Client: What surface does this binder cover?

Consultant: A helical face of the bacterial small ribosomal subunit protein bS20, where a hydrophobic patch adjoins lysines and arginines. The structures are computed, and every verdict on binding is a prediction from the modelled interface, not a measurement.

Client: The target is: MPNIKQQAKRAVTNAERGAINKAKRTELKSAVQAVKSAVEDNNHELATEKLNNAYKLLDASVTSNLNHKNKVDRTKSRLTKSVNAIK

The starting 74-residue minibinder is: DKEELIRISHRIIRRIANRIRVDILFAAIDRDEDHEEDEKEGEEEQRRIDRIIRIIERITRILMKITTIIILHA

Predicted complex (target, then binder):
Amino acid sequence: MPNIKQQAKRAVTNAERGAINKAKRTELKSAVQAVKSAVEDNNHELATEKLNNAYKLLDASVTSNLNHKNKVDRTKSRLTKSVNAIK
Amino acid sequence: DKEELIRISHRIIRRIANRIRVDILFAAIDRDEDHEEDEKEGEEEQRRIDRIIRIIERITRILMKITTIIILHA
């Protein structure tokens, strides 16, 4: 069976991974909020720029197993429709 | 100038309708964050949102027609 040192090392590594994932989720949430703010300002050029950044982070979230692909696809569609509504 | 008044009124109606759609779409993003683990619920919510958006588009077209009639007969 694994010794206590290996179990303690795994606990520390899991805590570090959890903090990294939380930071990534926060970064993604901020990117989505940036799209929302640009859309509320009726700034289509800025909204498109923020939309491109949000797309990058959403795609990365699937690769990192932070989000299910279907949720990412729904979010992308909703963001794109929102940006197109102010064009 | 009835044509100009019609154009201005239609633009205002479309802006209000677009704002409502944007609010619905961002509210759906927030709710989807709360229900990620249930994909069946997420798909049902997407169908409800699509239905609501189609209803808003229909109401918008009706309002634009009514506004045109009112302005032409004012």
């Amino acid at each position: 069976m694994p010794n206590i040192k290996q179990q303690a090392k795994r606990a520390v590594t899991n805590a570090e991974r959890g903090a990294i994932n939380k930071a990534k989720r926060t970064e993604l949430k901020s990117a989505v909020q940036a799209v929302k703010s640009a859309v509320e300002d009726n700034n289509h050029e800025l909204a498109t720029e923020k939309l491109n950044n949000a797309y990058k982070l959403l795609d990365a979230s699937v690769t990192s197993n932070l989000n299910h692909k279907n949720k990412v696809d729904r979010t992308k569609s909703r963001l794109t429709k929102s940006v197109n509504a102010i064009k | 100038d009835k044509e100009e008044l019609i154009r201005i009124s239609h633009r205002i109606i479309r802006r209000i309708a677009n704002r409502i759609r944007v609010d619905i779409l961002f509210a759906a993003i927030d709710r989807d964050e709360d229900h990620e683990e249930d994909e069946k619920e997420g798909e049902e919510e997407q169908r409800r949102i699509d239905r609501i958006i189609r209803i808003i588009e229909r109401i918008t077209r009706i309002l634009m027609k009514i506004t045109t009639i009112i302005i032409l007969h004012a």

What do the binder swaps Leu25Ile and Ala28Ile do?

Consultant: In the binder's first helix, Leu25 rests against target Arg78, Lys81 and Ser82, while Ala28 touches Arg78 and hydrogen-bonds to it through the backbone. By the model, this variant is far less likely to bind. Ile25 misses Lys81 and Ile28 only grazes Arg78, so branching near the backbone may fit poorly here.

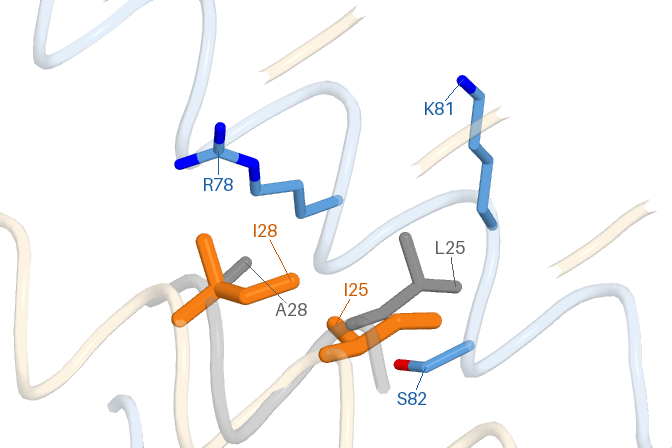
Leu25Ile and Ala28Ile beside target Arg78, Lys81 and Ser82, with old side chains gray, new ones orange and target residues blue. The close-ups each come from a single predicted structure, whose polar contacts are dashed; the text follows the consensus of the predictions, so the two can differ.

Client: And Phe26Glu with Gly42Leu?

Consultant: Phe26 lies against target Val35, Lys36, Leu79 and Ser82; Gly42, in the binder's second helix, skims target Arg74. Predicted binding becomes far less likely, with no reliable placement. Burying a charge could be responsible, as could crowding from leucine.

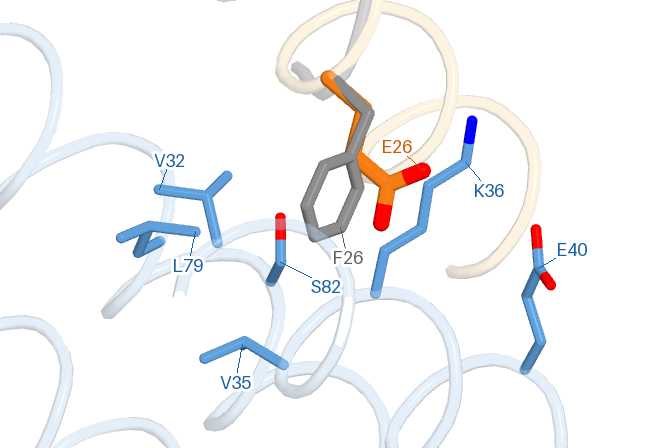
Phe26Glu overlaid on the earlier pose, near target Val35, Lys36 and Leu79.

Client: What about Arg21Trp and Glu33Tyr?

Consultant: Arg21 grazes target Ala85, and Glu33 forms a salt bridge with target Lys71. The modelled chance of binding stays about level. Trp21 meets target Lys81 and Ala85, and Tyr33 hydrogen-bonds to target Thr75, perhaps offsetting the lost bridge.

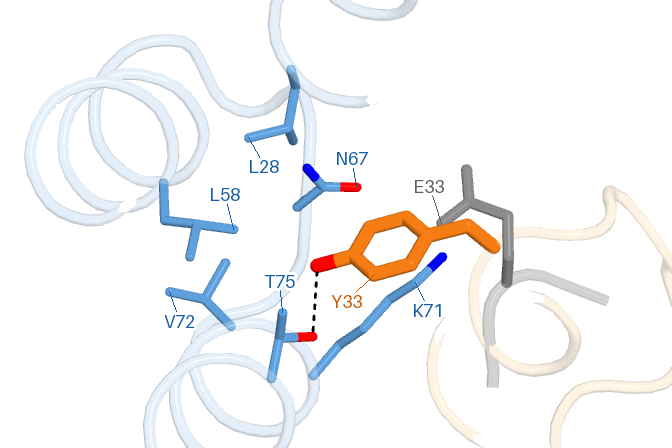
Glu33Tyr near target Lys71 and Thr75.

Client: Asp1His?

Consultant: Asp1, at the binder's tip, has no lasting target contact. The model finds binding about equally likely, and histidine makes no lasting contact either.

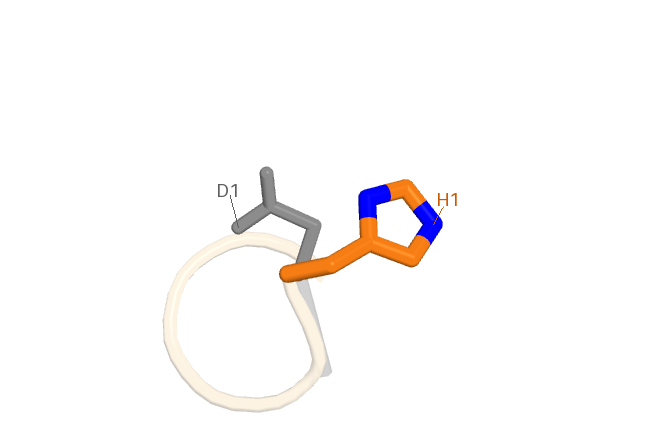
Asp1His, with no target residue nearby.

Client: How do Val22Ser and Phe26Gln fare?

Consultant: Val22 touches target Val39 and Ser82, beside the patch under Phe26. This variant is far less likely to bind, by the model. Ser22 hydrogen-bonds to Ser82 and Gln26 keeps only target Lys36, suggesting that polar contacts cannot replace the hydrophobic cover.

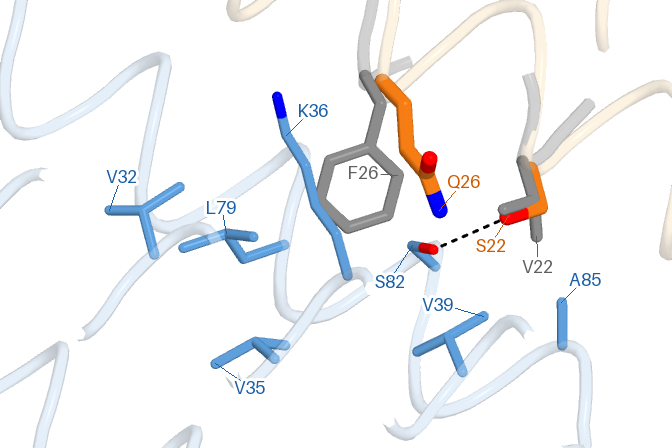
Val22Ser and Phe26Gln near target Val35, Lys36, Val39 and Ser82.

Client: Arg21Lys with Asp32Tyr?

Consultant: Arg21 has little contact, but Asp32 forms salt bridges with target Arg74 and Arg78. The predicted likelihood of binding hardly moves. Tyr32 hydrogen-bonds to target Asn67 and leans on Lys71 and Thr75, possibly an even trade for the bridges.

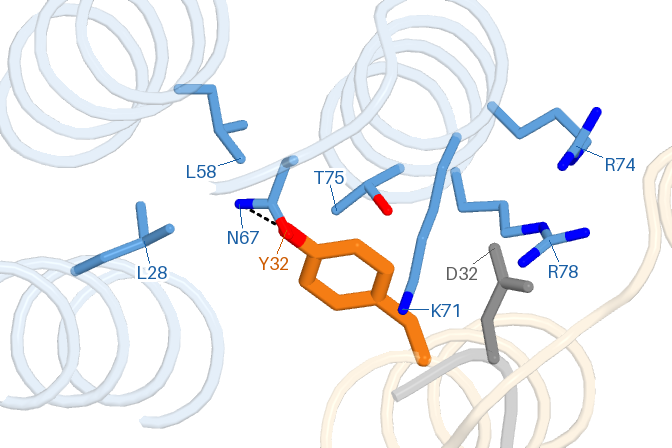
Asp32Tyr among target Asn67, Lys71, Arg74 and Thr75.

Client: And Glu43Gln?

Consultant: Glu43, in the second helix, just brushes target Arg74. Binding is about as likely as before, by the model. Gln43 has no steady partner, so this charge seems dispensable.

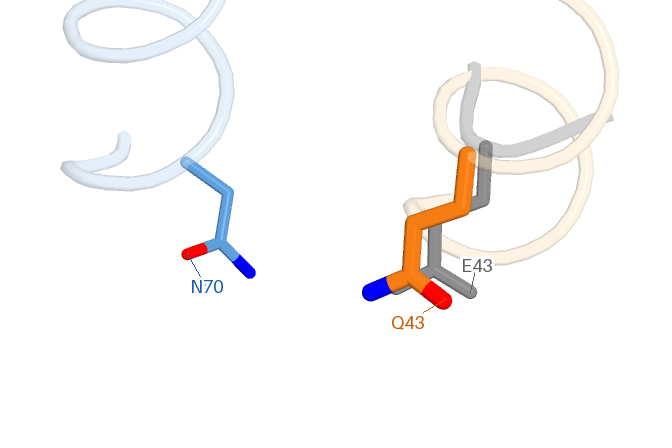
Glu43Gln near target Asn70.

Client: What of Asp32Phe and Glu36Asp?

Consultant: Asp32 pairs with the target arginines, and the binder's loop residue Glu36 grazes target Lys71. The model sees little change in the chance of binding. Phe32 settles against target Leu58, Asn67, Lys71 and Thr75, but the bridges go and binder Phe26 leaves target Val35 and Leu79. Gains and losses may cancel.

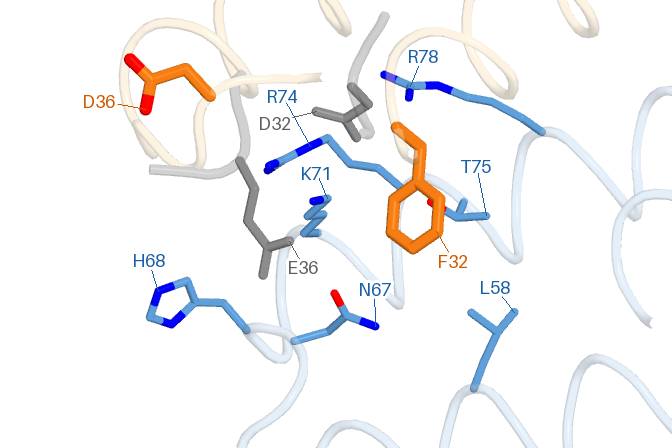
Asp32Phe and Glu36Asp near target Leu58, Asn67 and Lys71.

Client: Ile29Tyr with Glu39Trp?

Consultant: Ile29 sits against target Thr75, Arg78 and Leu79; Glu39 touches target His68 and pairs with Arg74. Binding is predicted to be far less likely. Tyr29 shifts to target Val32 and Thr75, while Trp39 meets only target Asn70. Either the lost packing or the lost bridge could explain it.

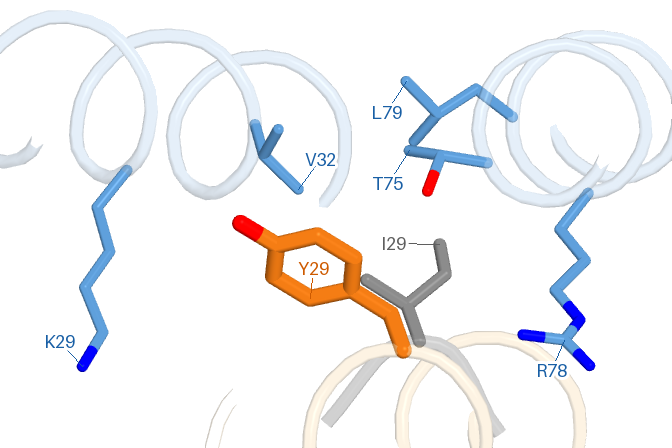
Ile29Tyr near target Val32, Thr75, Arg78 and Leu79.

Client: Asp32Glu with Asp38Ser?

Consultant: Asp32 bridges to target Arg74 and Arg78; Asp38, in the binder's loop, has no steady contact. This variant is more likely to bind, by the model, and becomes the best design so far. Glu32 keeps both bridges and also reaches target Lys71. Its extra length may help, though Ser38, still without contacts, could contribute.

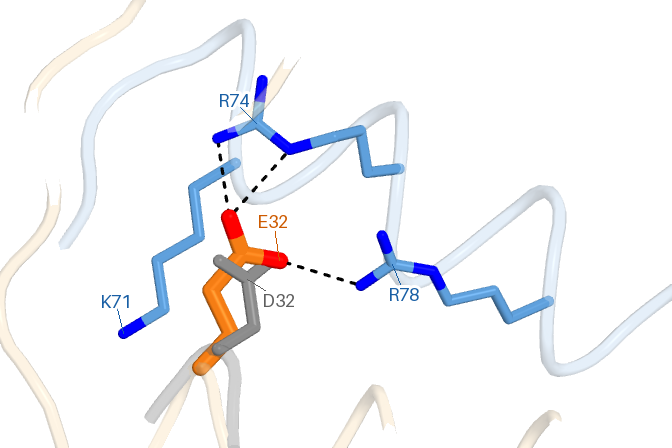
Asp32Glu beside target Lys71, Arg74 and Arg78.

Client: On that design, what does Asn18Gly do?

Consultant: Asn18, in the first helix, touches target Ala85 and hydrogen-bonds to its backbone. The model makes binding more likely, so the swap is kept. Gly18 scarcely reaches Ala85, and binder Phe26 shifts from target Val35 to Val39. The contacts don't explain the gain.

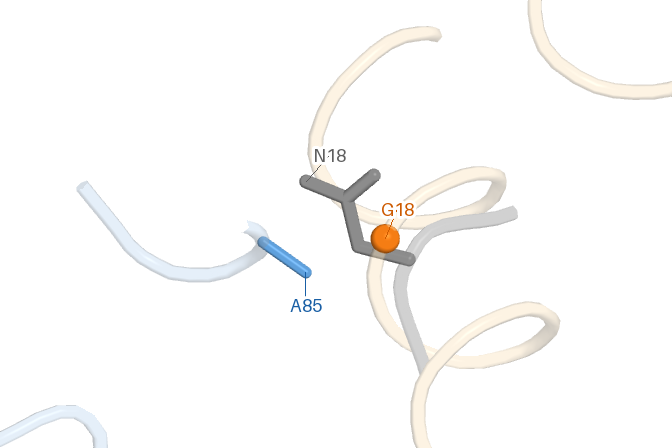
Asn18Gly beside target Ala85.

Client: Phe26Pro and Glu45Lys?

Consultant: Phe26 now covers target Lys36, Val39 and Ser82, while Glu45 brushes target Arg78. Against the best design so far, predicted binding is far less likely, and no dependable arrangement emerges. Proline removes the aromatic ring and may distort the helix; lysine may repel this positive surface.

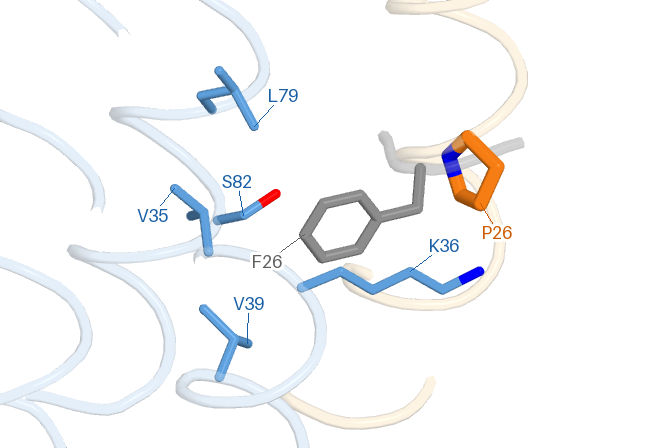
Phe26Pro overlaid on the earlier pose, near target Lys36, Val39 and Ser82.

Client: How about Ile29Arg with Glu39Pro?

Consultant: Ile29 contacts target Arg78 and Leu79; Glu39 engages target His68, Asn70 and Arg74. The model rates this variant far less likely to bind and cannot place it with certainty. Arginine plausibly meets like charges, while proline removes a salt bridge and may bend the second helix.

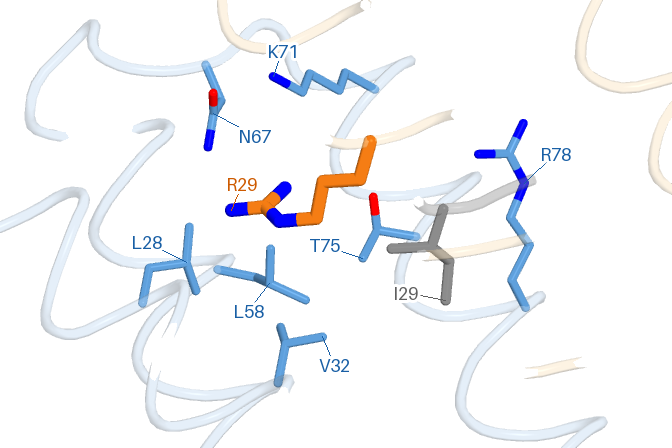
Ile29Arg near target Val32, Thr75 and Arg78.

Client: Gly42Ala and Ile69Arg?

Consultant: Gly42 lightly touches target Arg74 and Arg78; Ile69 has no steady contact. Binding becomes more likely, by the model, and both swaps carry forward. Ala42 nestles against Arg74 and may steady its helix. Arg69 finds no target partner, but its share cannot be separated.

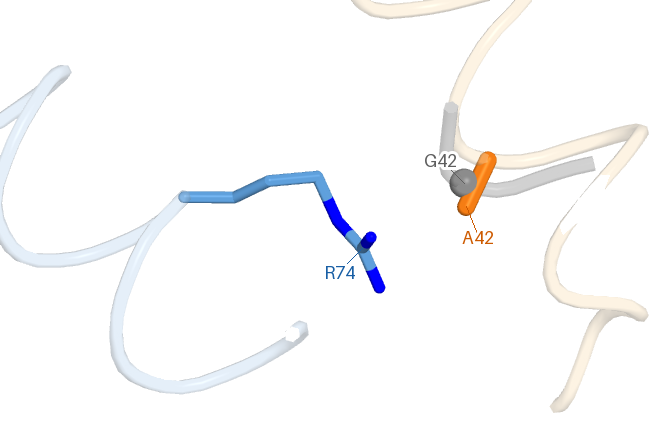
Gly42Ala beside target Arg74.

Client: Val22Thr with Met64Glu?

Consultant: Val22 rests on target Val39 and Ser82, and Met64 lies outside the interface. The variant is predicted less likely to bind. Thr22 keeps Val39 but loses Ser82, hinting that polarity suits this spot poorly, although Glu64 could act indirectly.

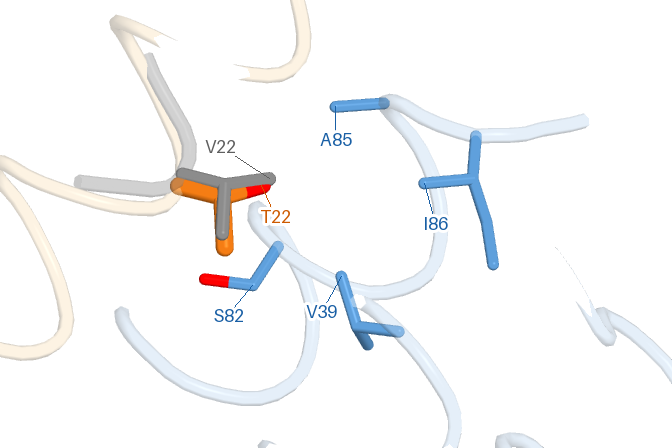
Val22Thr near target Val39 and Ser82.

Client: And Leu25Val with Gln46Asp?

Consultant: Leu25 spans target Arg78, Lys81 and Ser82, and Gln46 hydrogen-bonds to Arg78. Here the model finds binding far less likely. Asp46 gains salt bridges to target Arg74 and Arg78, but Val25 retains only Arg78, and binder Val22 and Ala28 lose packing. The bridges apparently cannot make up for a looser first helix.

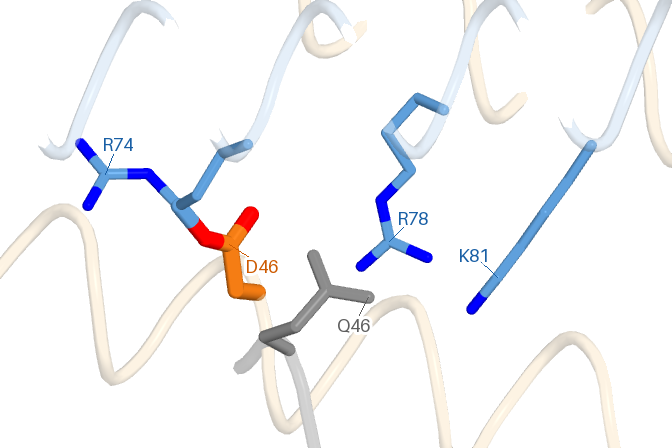
Gln46Asp near target Arg74, Arg78 and Lys81.

Client: Leu25Trp and Glu32Gln?

Consultant: Leu25 has those same partners, and Glu32 touches target Lys71 while bridging to Arg74 and Arg78. Binding is about equally likely, by the model, so neither swap is kept. Trp25 preserves leucine's contacts, and Gln32 hydrogen-bonds to target Arg74, Thr75 and Arg78, perhaps standing in for the bridges.

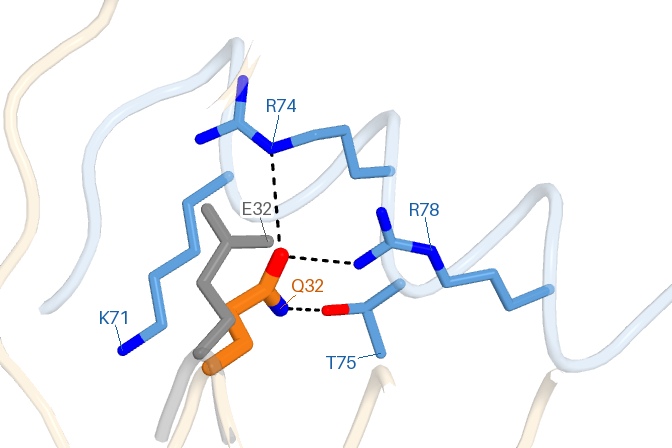
Glu32Gln among target Lys71, Arg74, Thr75 and Arg78.

Client: Which design is best overall?

Consultant: The one carrying Asn18Gly, Asp32Glu, Asp38Ser, Gly42Ala and Ile69Arg. By the model, it is far more likely to bind than the start, with a confidently predicted interface. Its sequence is: DKEELIRISHRIIRRIAGRIRVDILFAAIDREEDHEESEKEAEEEQRRIDRIIRIIERITRILMKITTRIILHA

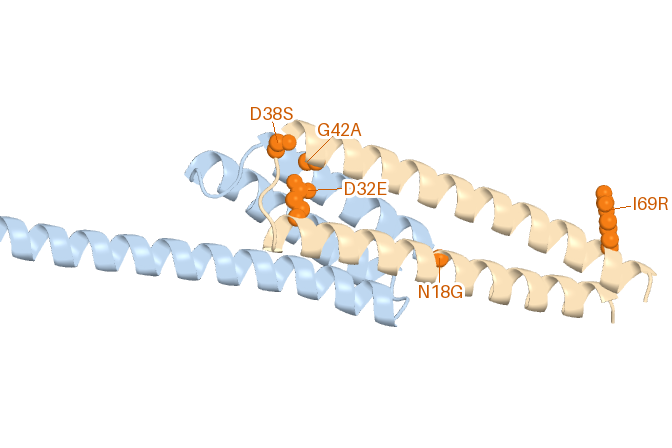
The final complex, with the target pale blue, the binder pale orange and changed side chains as orange spheres.

Client: So what does this target want from a binder?

Consultant: The predictions favor a hydrophobic stripe on the binder's first helix: valine at 22, leucine or possibly tryptophan at 25, phenylalanine at 26 and isoleucine at 29. It covers target Val35, Val39, Leu79 and the stem of Arg78. Around it, they favor acidic or polar partners for the target's positive charges, from binder Glu32, Glu39, Gln46 and Asp50, with small alanines at 28 and 42. Binder positions 21, 32 and 33 tolerate variety.

Most swaps come in pairs, so individual blame is uncertain. Still, the predictions argue against polar residues in the stripe, valine or isoleucine at 25, prolines in the contacting helices, and giving up packing for extra salt bridges.